User: The target is a DUF433 domain-containing protein from Chloroflexota.

Target sequence: MQEKIMIPMYTYHLLQKRAKEMHATPDSMAETIIRLQLGSTKYIEQRPTSAGLQAYLRGTRVAVRHVAAFIKAGRTAEEITREDLPHLPISAIYEAVAYYYDHQEEIEAEIDANTSDAVHEQLRNMLSVEQFAHLTGQMA

Starting nanobody, numbered sequentially along its chain: QLQLVESGGGLVQAGGSLRLSCTASGSTNLMGWFRQGPGKEREFVAVIEWSGGITYYVDSVKGRFTISRDNAKNTLYLQMNSLKSEDTAVYYCAARRNPFDTETYWGKGTRVTVSS

Backbone model:
Amino acid sequence: MQEKIMIPMYTYHLLQKRAKEMHATPDSMAETIIRLQLGSTKYIEQRPTSAGLQAYLRGTRVAVRHVAAFIKAGRTAEEITREDLPHLPISAIYEAVAYYYDHQEEIEAEIDANTSDAVHEQLRNMLSVEQFAHLTGQMA
Amino acid sequence: QLQLVESGGGLVQAGGSLRLSCTASGSTNLMGWFRQGPGKEREFVAVIEWSGGITYYVDSVKGRFTISRDNAKNTLYLQMNSLKSEDTAVYYCAARRNPFDTETYWGKGTRVTVSS
């Protein structure tokens, strides 16, 4: 069963041009582009949060932003798998890295929006409940 | 294994200044200072997040101590001004690599003695 969508003529001409360059039909080119842009990866899923959809490793509490933060801090995928996230296969880590580079603007914004929470998670493991509450104004 | 090496401790007169350094063997997300005075339990002093955008200080050092970091050198600093005798302690560098790491890494400490 197939469905139809309506697109403006100028958008259709862009699709036709690309399809011609690739020796494909407009229909097959549209399916390819849409699947690449919107398709799920083996390990990555979009998960609802209070800040909208965010990219996560399927079945885990690990976001792509967490893997990206490790990479930005100079960790290799091998170090991340061995030392930081040993329950994840290295293929999942590499897929998250690839996703990060394909969606850098998105993931960088997620990192920025979650920096305070990441600091608080780490502080809870370094401080007493009373010290944490005093410093952050939050319940532990 | 993350290694942390402190330096910069010494003897200083009250009202003086010292700058402590801590070099990490690898990247860290959160780095901070703790201290242990004679006959006391180790206490929190200050912490700084990787970007430098989030810092916390214990009340007794606010306005006198400044924490900073140089990520290119994997180095943490503590600028200690207006030192008091109660600041006398062994100062420990502490770090966490990331929010998921269950381990806090500690240096061996550097001694600061504030004489009156």
């Amino acid at each position: 069963m197939q469905e139809k969508i309506m697109i403006p003529m100028y958008t259709y001409h862009l699709l036709q041009k690309r399809a011609k360059e690739m020796h494909a039909t407009p229909d097959s080119m549209a399916e390819t582009i849409i699947r690449l842009q919107l398709g799920s990866t083996k390990y990555i899923e979009q998960r609802p949060t209070s800040a909208g959809l965010q990219a996560y490793l399927r079945g885990t509490r690990v976001a792509v932003r967490h893997v990206a933060a490790f990479i930005k801090a100079g960790r290799t995928a091998e170090e991340i798998t061995r030392e930081d996230l040993p329950h994840l296969p290295i293929s999942a880590i590499y897929e998250a890295v690839a996703y990060y580079y394909d969606h850098q603007e998105e993931i960088e914004a997620e990192i920025d929006a979650n920096t305070s929470d990441a600091v608080h998670e780490q502080l809870r493991n370094m401080l007493s409940v009373e010290q944490f509450a005093h410093l952050t104004g939050q319940m532990a | 294994q993350l290694q942390l090496v402190e330096s910069g401790g010494g003897l200083v007169q009250a009202g003086g200044s010292l700058r402590l350094s801590c070099t990490a063997s690898g990247s860290t997300n959160l780095m901070g200072w703790f201290r242990q005075g004679p006959g006391k339990e180790r206490e929190f002093v200050a912490v700084i997040e990787w970007s430098g955008g989030i810092t916390y200080y214990v009340d007794s050092v606010k306005g006198r101590f400044t924490i900073s970091r140089d990520n290119a050198k994997n180095t943490l600093y503590l600028q200690m001004n207006s030192l008091k005798s109660e600041d006398t302690a062994v100062y420990y560098c502490a770090a966490r690599r990331n929010p998921f790491d269950t381990e806090t890494y500690w240096g061996k400490g550097t001694r600061v003695t504030v004489s009156s």

Reply: Every structure and binding outcome here is a prediction, with no measurement behind it.

User: What does the binder replacement P99E do?

Reply: The modelled interaction gets stronger, making this variant the current lead. Glutamate keeps proline's contacts with target A118 and Q122 but brings a like charge near target E121, so the contacts don't explain the gain.

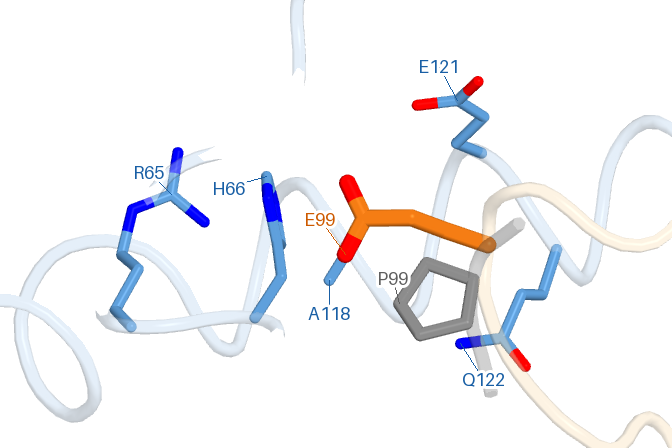
P99E, with the old side chain gray, the new one orange, and target residues including A118, E121 and Q122 blue. Here and below, any dashes link polar atoms that lie close in one sampled model; the description keeps to bonds found in a majority of the models.

User: What about adding G53R?

Reply: Predicted binding is essentially unchanged, so G53 stays. Glycine has no steady partner, while arginine forms a salt bridge with target D112, without a clear benefit in this variant.

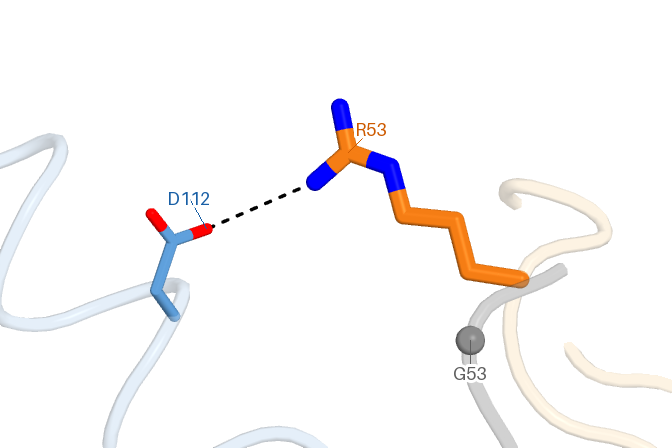
G53R beside target D112.

User: And S27G/T104V?

Reply: This variant is predicted to bind more tightly and becomes the current lead. Glycine gives up most of serine's contact with target R75. Valine, like threonine, rests against target M126, and its nonpolar side chain may suit methionine better. Binder N29 shifts its hydrogen bond from target Q122 to R75 and meets target F70, while binder W50 reaches target A69. This variant cannot separate the replacements' contributions.

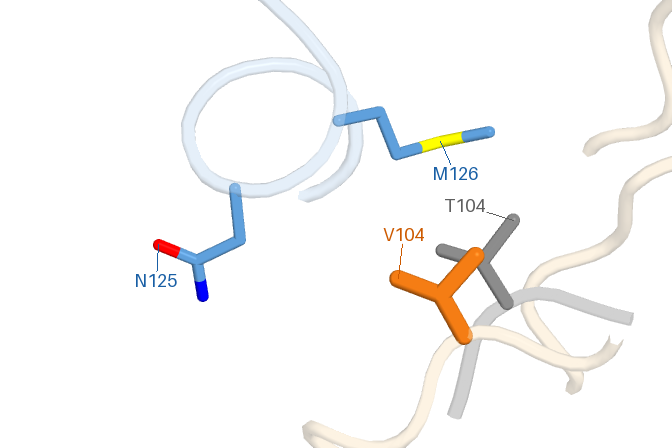
T104V beside target N125 and M126.

User: How does R96I compare?

Reply: It brings a predicted loss. Isoleucine still touches target Q122 and M126, but its side chain cannot donate arginine's hydrogen bond to the Q122 backbone. Binder R97 also loses its salt bridge with target E83.

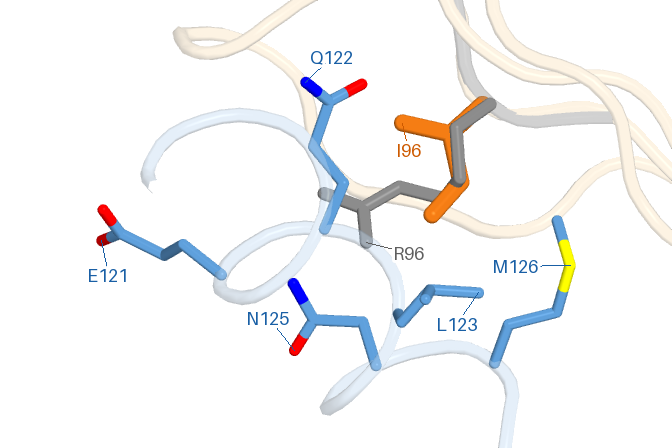
R96I near target Q122 and M126.

User: What happens with N98M?

Reply: The variant is expected to be a weaker binder. Methionine keeps the contact with target F70 and reaches target H66 and Q122, but asparagine's hydrogen bond to target D84 disappears. That polar link may be worth more than extra packing.

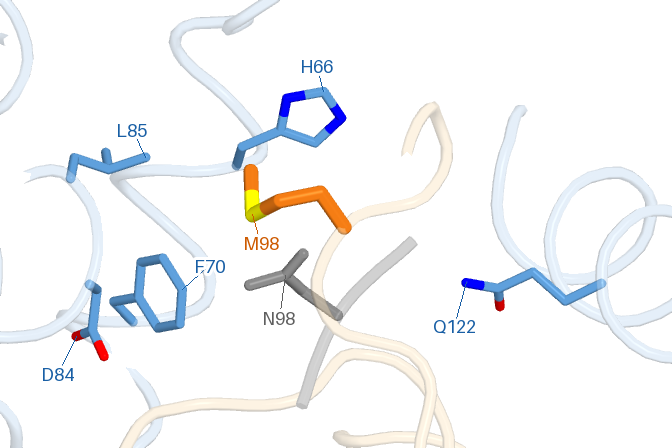
N98M among target H66, F70, D84 and Q122.

User: And R96Y?

Reply: The modelled interaction gets much weaker. Tyrosine lies against target Q122 and M126 and hydrogen bonds to target N125 instead of the Q122 backbone. Binder N29 also loses target F70 and R75. A rigid ring seems a poor substitute for arginine's flexible reach.

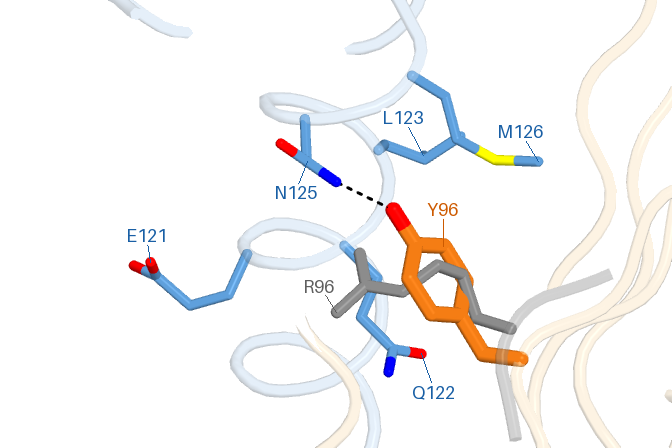
R96Y near target Q122, N125 and M126.

User: What does E99I/V104T do?

Reply: It gives a large predicted loss. Isoleucine adds target H66 and A118 to glutamate's contact with Q122, and threonine still meets target M126. However, binder N29 loses target F70 and R75, and binder W50 loses target A69. Either replacement could be responsible.

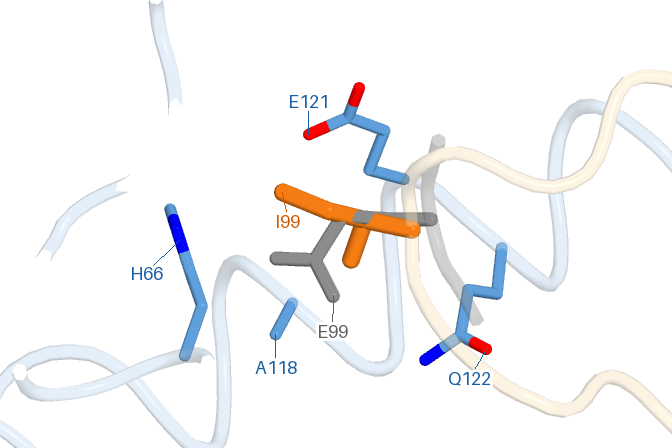
E99I among target H66, A118 and Q122.

User: How about R97F/F100Y?

Reply: This variant is predicted to bind far more weakly. Binder R97 lies against the acidic target residues E83 and D84, forming a salt bridge with E83, whereas uncharged phenylalanine sits by target F70, A73 and R75. At binder position 100, tyrosine keeps target R61 and V62 but trades H66 for L85. The lost charge pairing is a plausible cause, though the added hydroxyl could also matter.

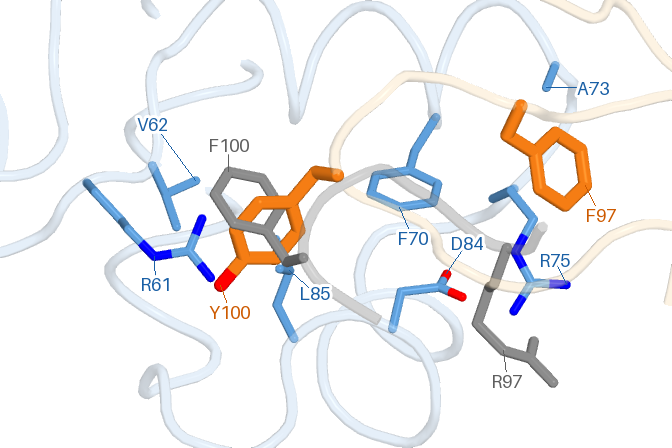
R97F/F100Y with target R61, V62, F70, R75 and L85.

User: What about E99I alone?

Reply: The modelled interaction gets weaker. Isoleucine again adds contacts with target H66 and A118, but binder N29 loses its hydrogen bond to target R75, and binder R97 sits near that same positive residue. The loss is smaller than with E99I/V104T, suggesting that valine at 104 helps, at least alongside I99.

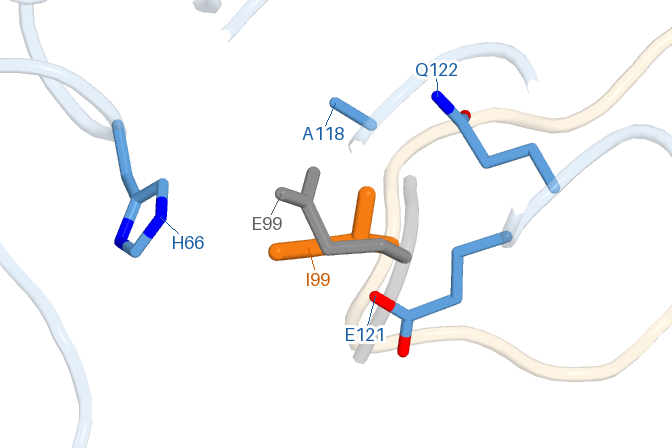
E99I near target H66, A118, E121 and Q122.

User: And F100H?

Reply: A much weaker binder is expected. Phenylalanine nestles against target R61, V62 and H66, and the smaller, more polar histidine may fill that site poorly. The variant cannot be placed reliably on the target, so its contacts are unknown.

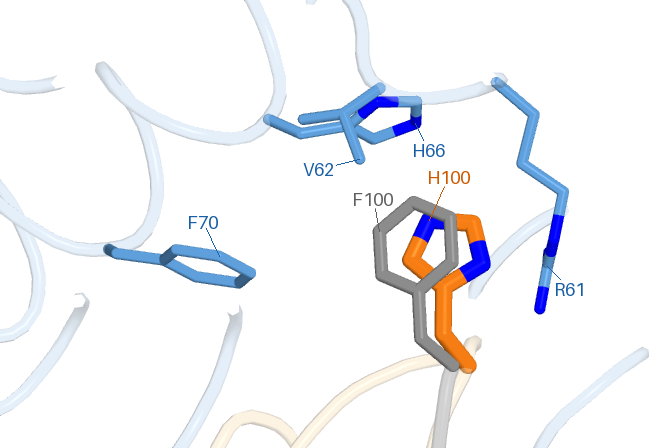
F100H laid onto the current lead's pose, with target R61, V62, H66 and F70.

User: How does R97S/N98F fare?

Reply: The predicted loss is large. Serine gives up arginine's salt bridge with target E83, while phenylalanine touches target H66 and F70 but lacks asparagine's hydrogen bond to target D84. The binder also shifts position. Losing both links to this acidic patch may be the cause, though neither replacement is isolated.

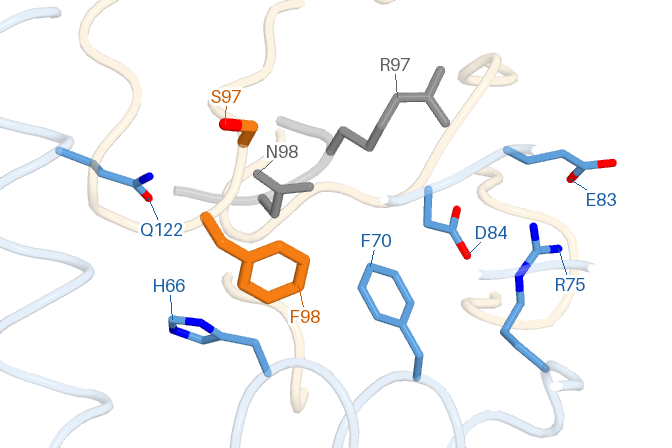
R97S/N98F with target H66, F70, E83 and D84.

User: What about G27W/N98Q?

Reply: It is predicted to bind much more weakly. Where glycine only grazes target R75, tryptophan lies against target A69 and F70. Glutamine keeps asparagine's contact with F70 but not its bond to target D84, and binder N29 moves from target F70 and R75 to Q122. Added bulk at either position may unsettle these loops.

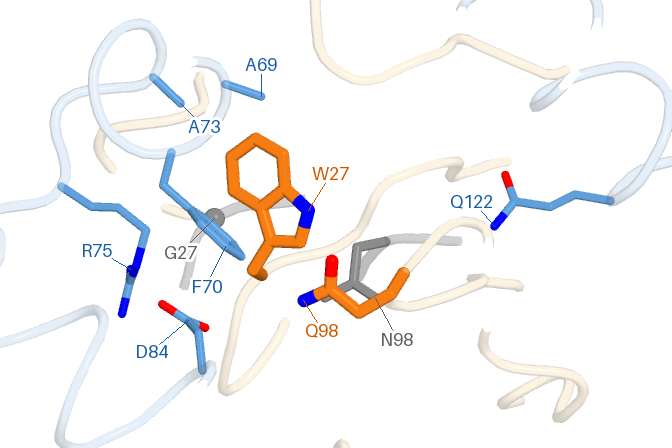
G27W/N98Q with target A69, F70, R75 and D84.

User: And E49S?

Reply: The result is a predicted loss. Glutamate lies along target T115 and V119, while serine scarcely reaches V119, so length may matter more than charge here. Binder N29 and W50 lose contacts too.

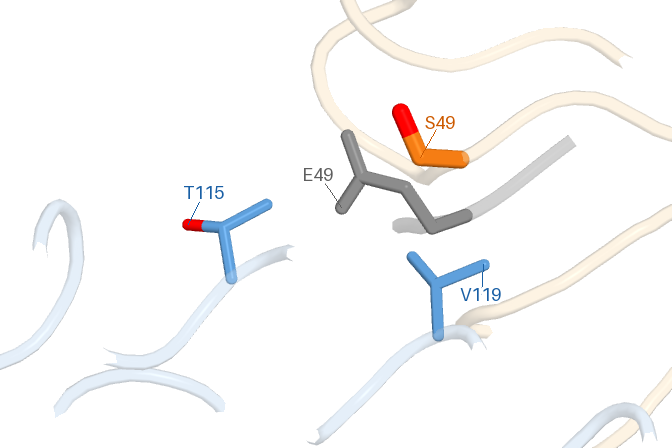
E49S beside target T115 and V119.

User: What does G53R do in the current lead, which still carries S27G/P99E/T104V?

Reply: Here it gives a predicted gain and is kept. Arginine again forms a salt bridge with target D112 where glycine has no steady contact, and the backbone of binder G27 gains a hydrogen bond to target E79. The same bridge brings no clear gain without S27G/T104V, so its value appears to depend on the surrounding sequence.

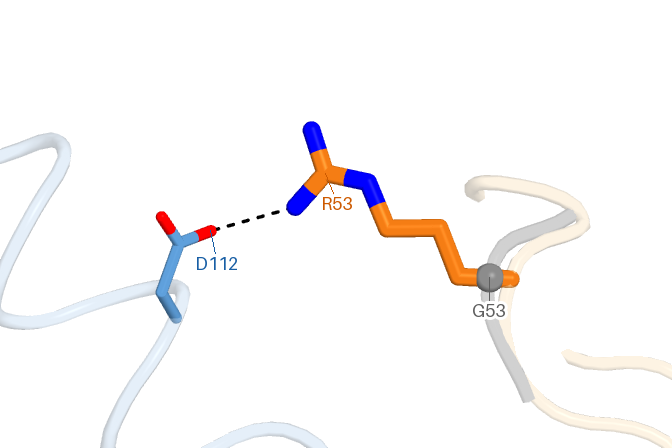
G53R with target D112.

User: And R96S/N98Q on top of that?

Reply: The modelled interaction gets far weaker. Serine still hydrogen bonds to target Q122 but lacks arginine's contact with target M126. Glutamine bonds to the backbone of target H66 instead of to D84. Binder G27 and N29 also lose their bonds to target E79 and R75, respectively. The loss cannot be assigned to either replacement alone.

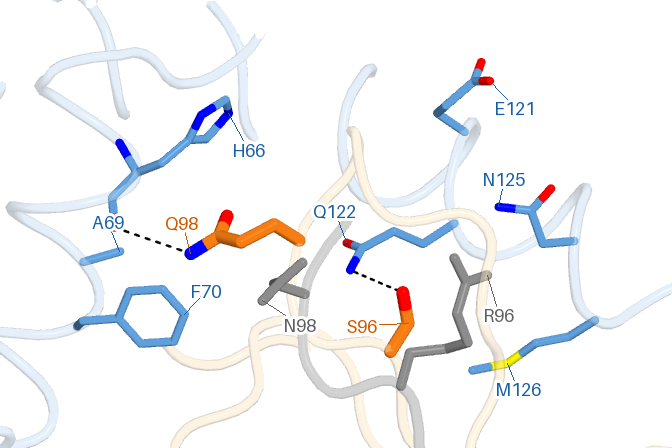
R96S/N98Q with target H66, F70, Q122 and M126.

User: Which design is best overall, and what does this target want from a binder?

Reply: S27G/G53R/P99E/T104V leads, and it is predicted to bind far more tightly than the starting nanobody.

Its sequence: QLQLVESGGGLVQAGGSLRLSCTASGGTNLMGWFRQGPGKEREFVAVIEWSGRITYYVDSVKGRFTISRDNAKNTLYLQMNSLKSEDTAVYYCAARRNEFDTEVYWGKGTRVTVSS

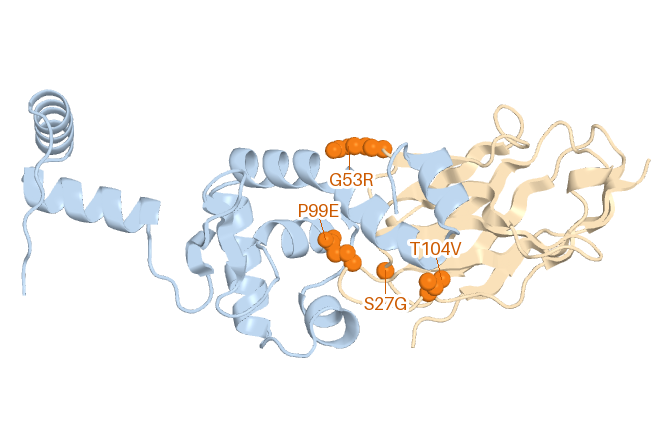
The final complex, with the target pale blue, the binder pale orange and side chains that differ from the start as orange spheres.

The predictions favor a nonpolar face, with binder L30, F34, F44, V47, I54 and Y56 covering target V119, L123, M126, L127 and L135, although no variant tests those positions. They also favor valine at 104 against target M126, phenylalanine at 100 against target R61, V62 and H66, and glutamate's reach at 49.

Among polar links, they favor binder R96 bonded to the target Q122 backbone, a short amide at 98 for target D84, and arginines at 97 and 53 facing target E83 and D112. Support for R97 comes only from paired replacements, and the benefit of R53 depends on context. Glutamate is preferred to proline or isoleucine at 99, for unclear reasons.

They argue against isoleucine or tyrosine at 96, larger side chains at 98, histidine at 100 and serine at 49. Many variants with predicted losses also break the bond from binder N29 to target R75, so a new contact is best weighed against what it displaces elsewhere.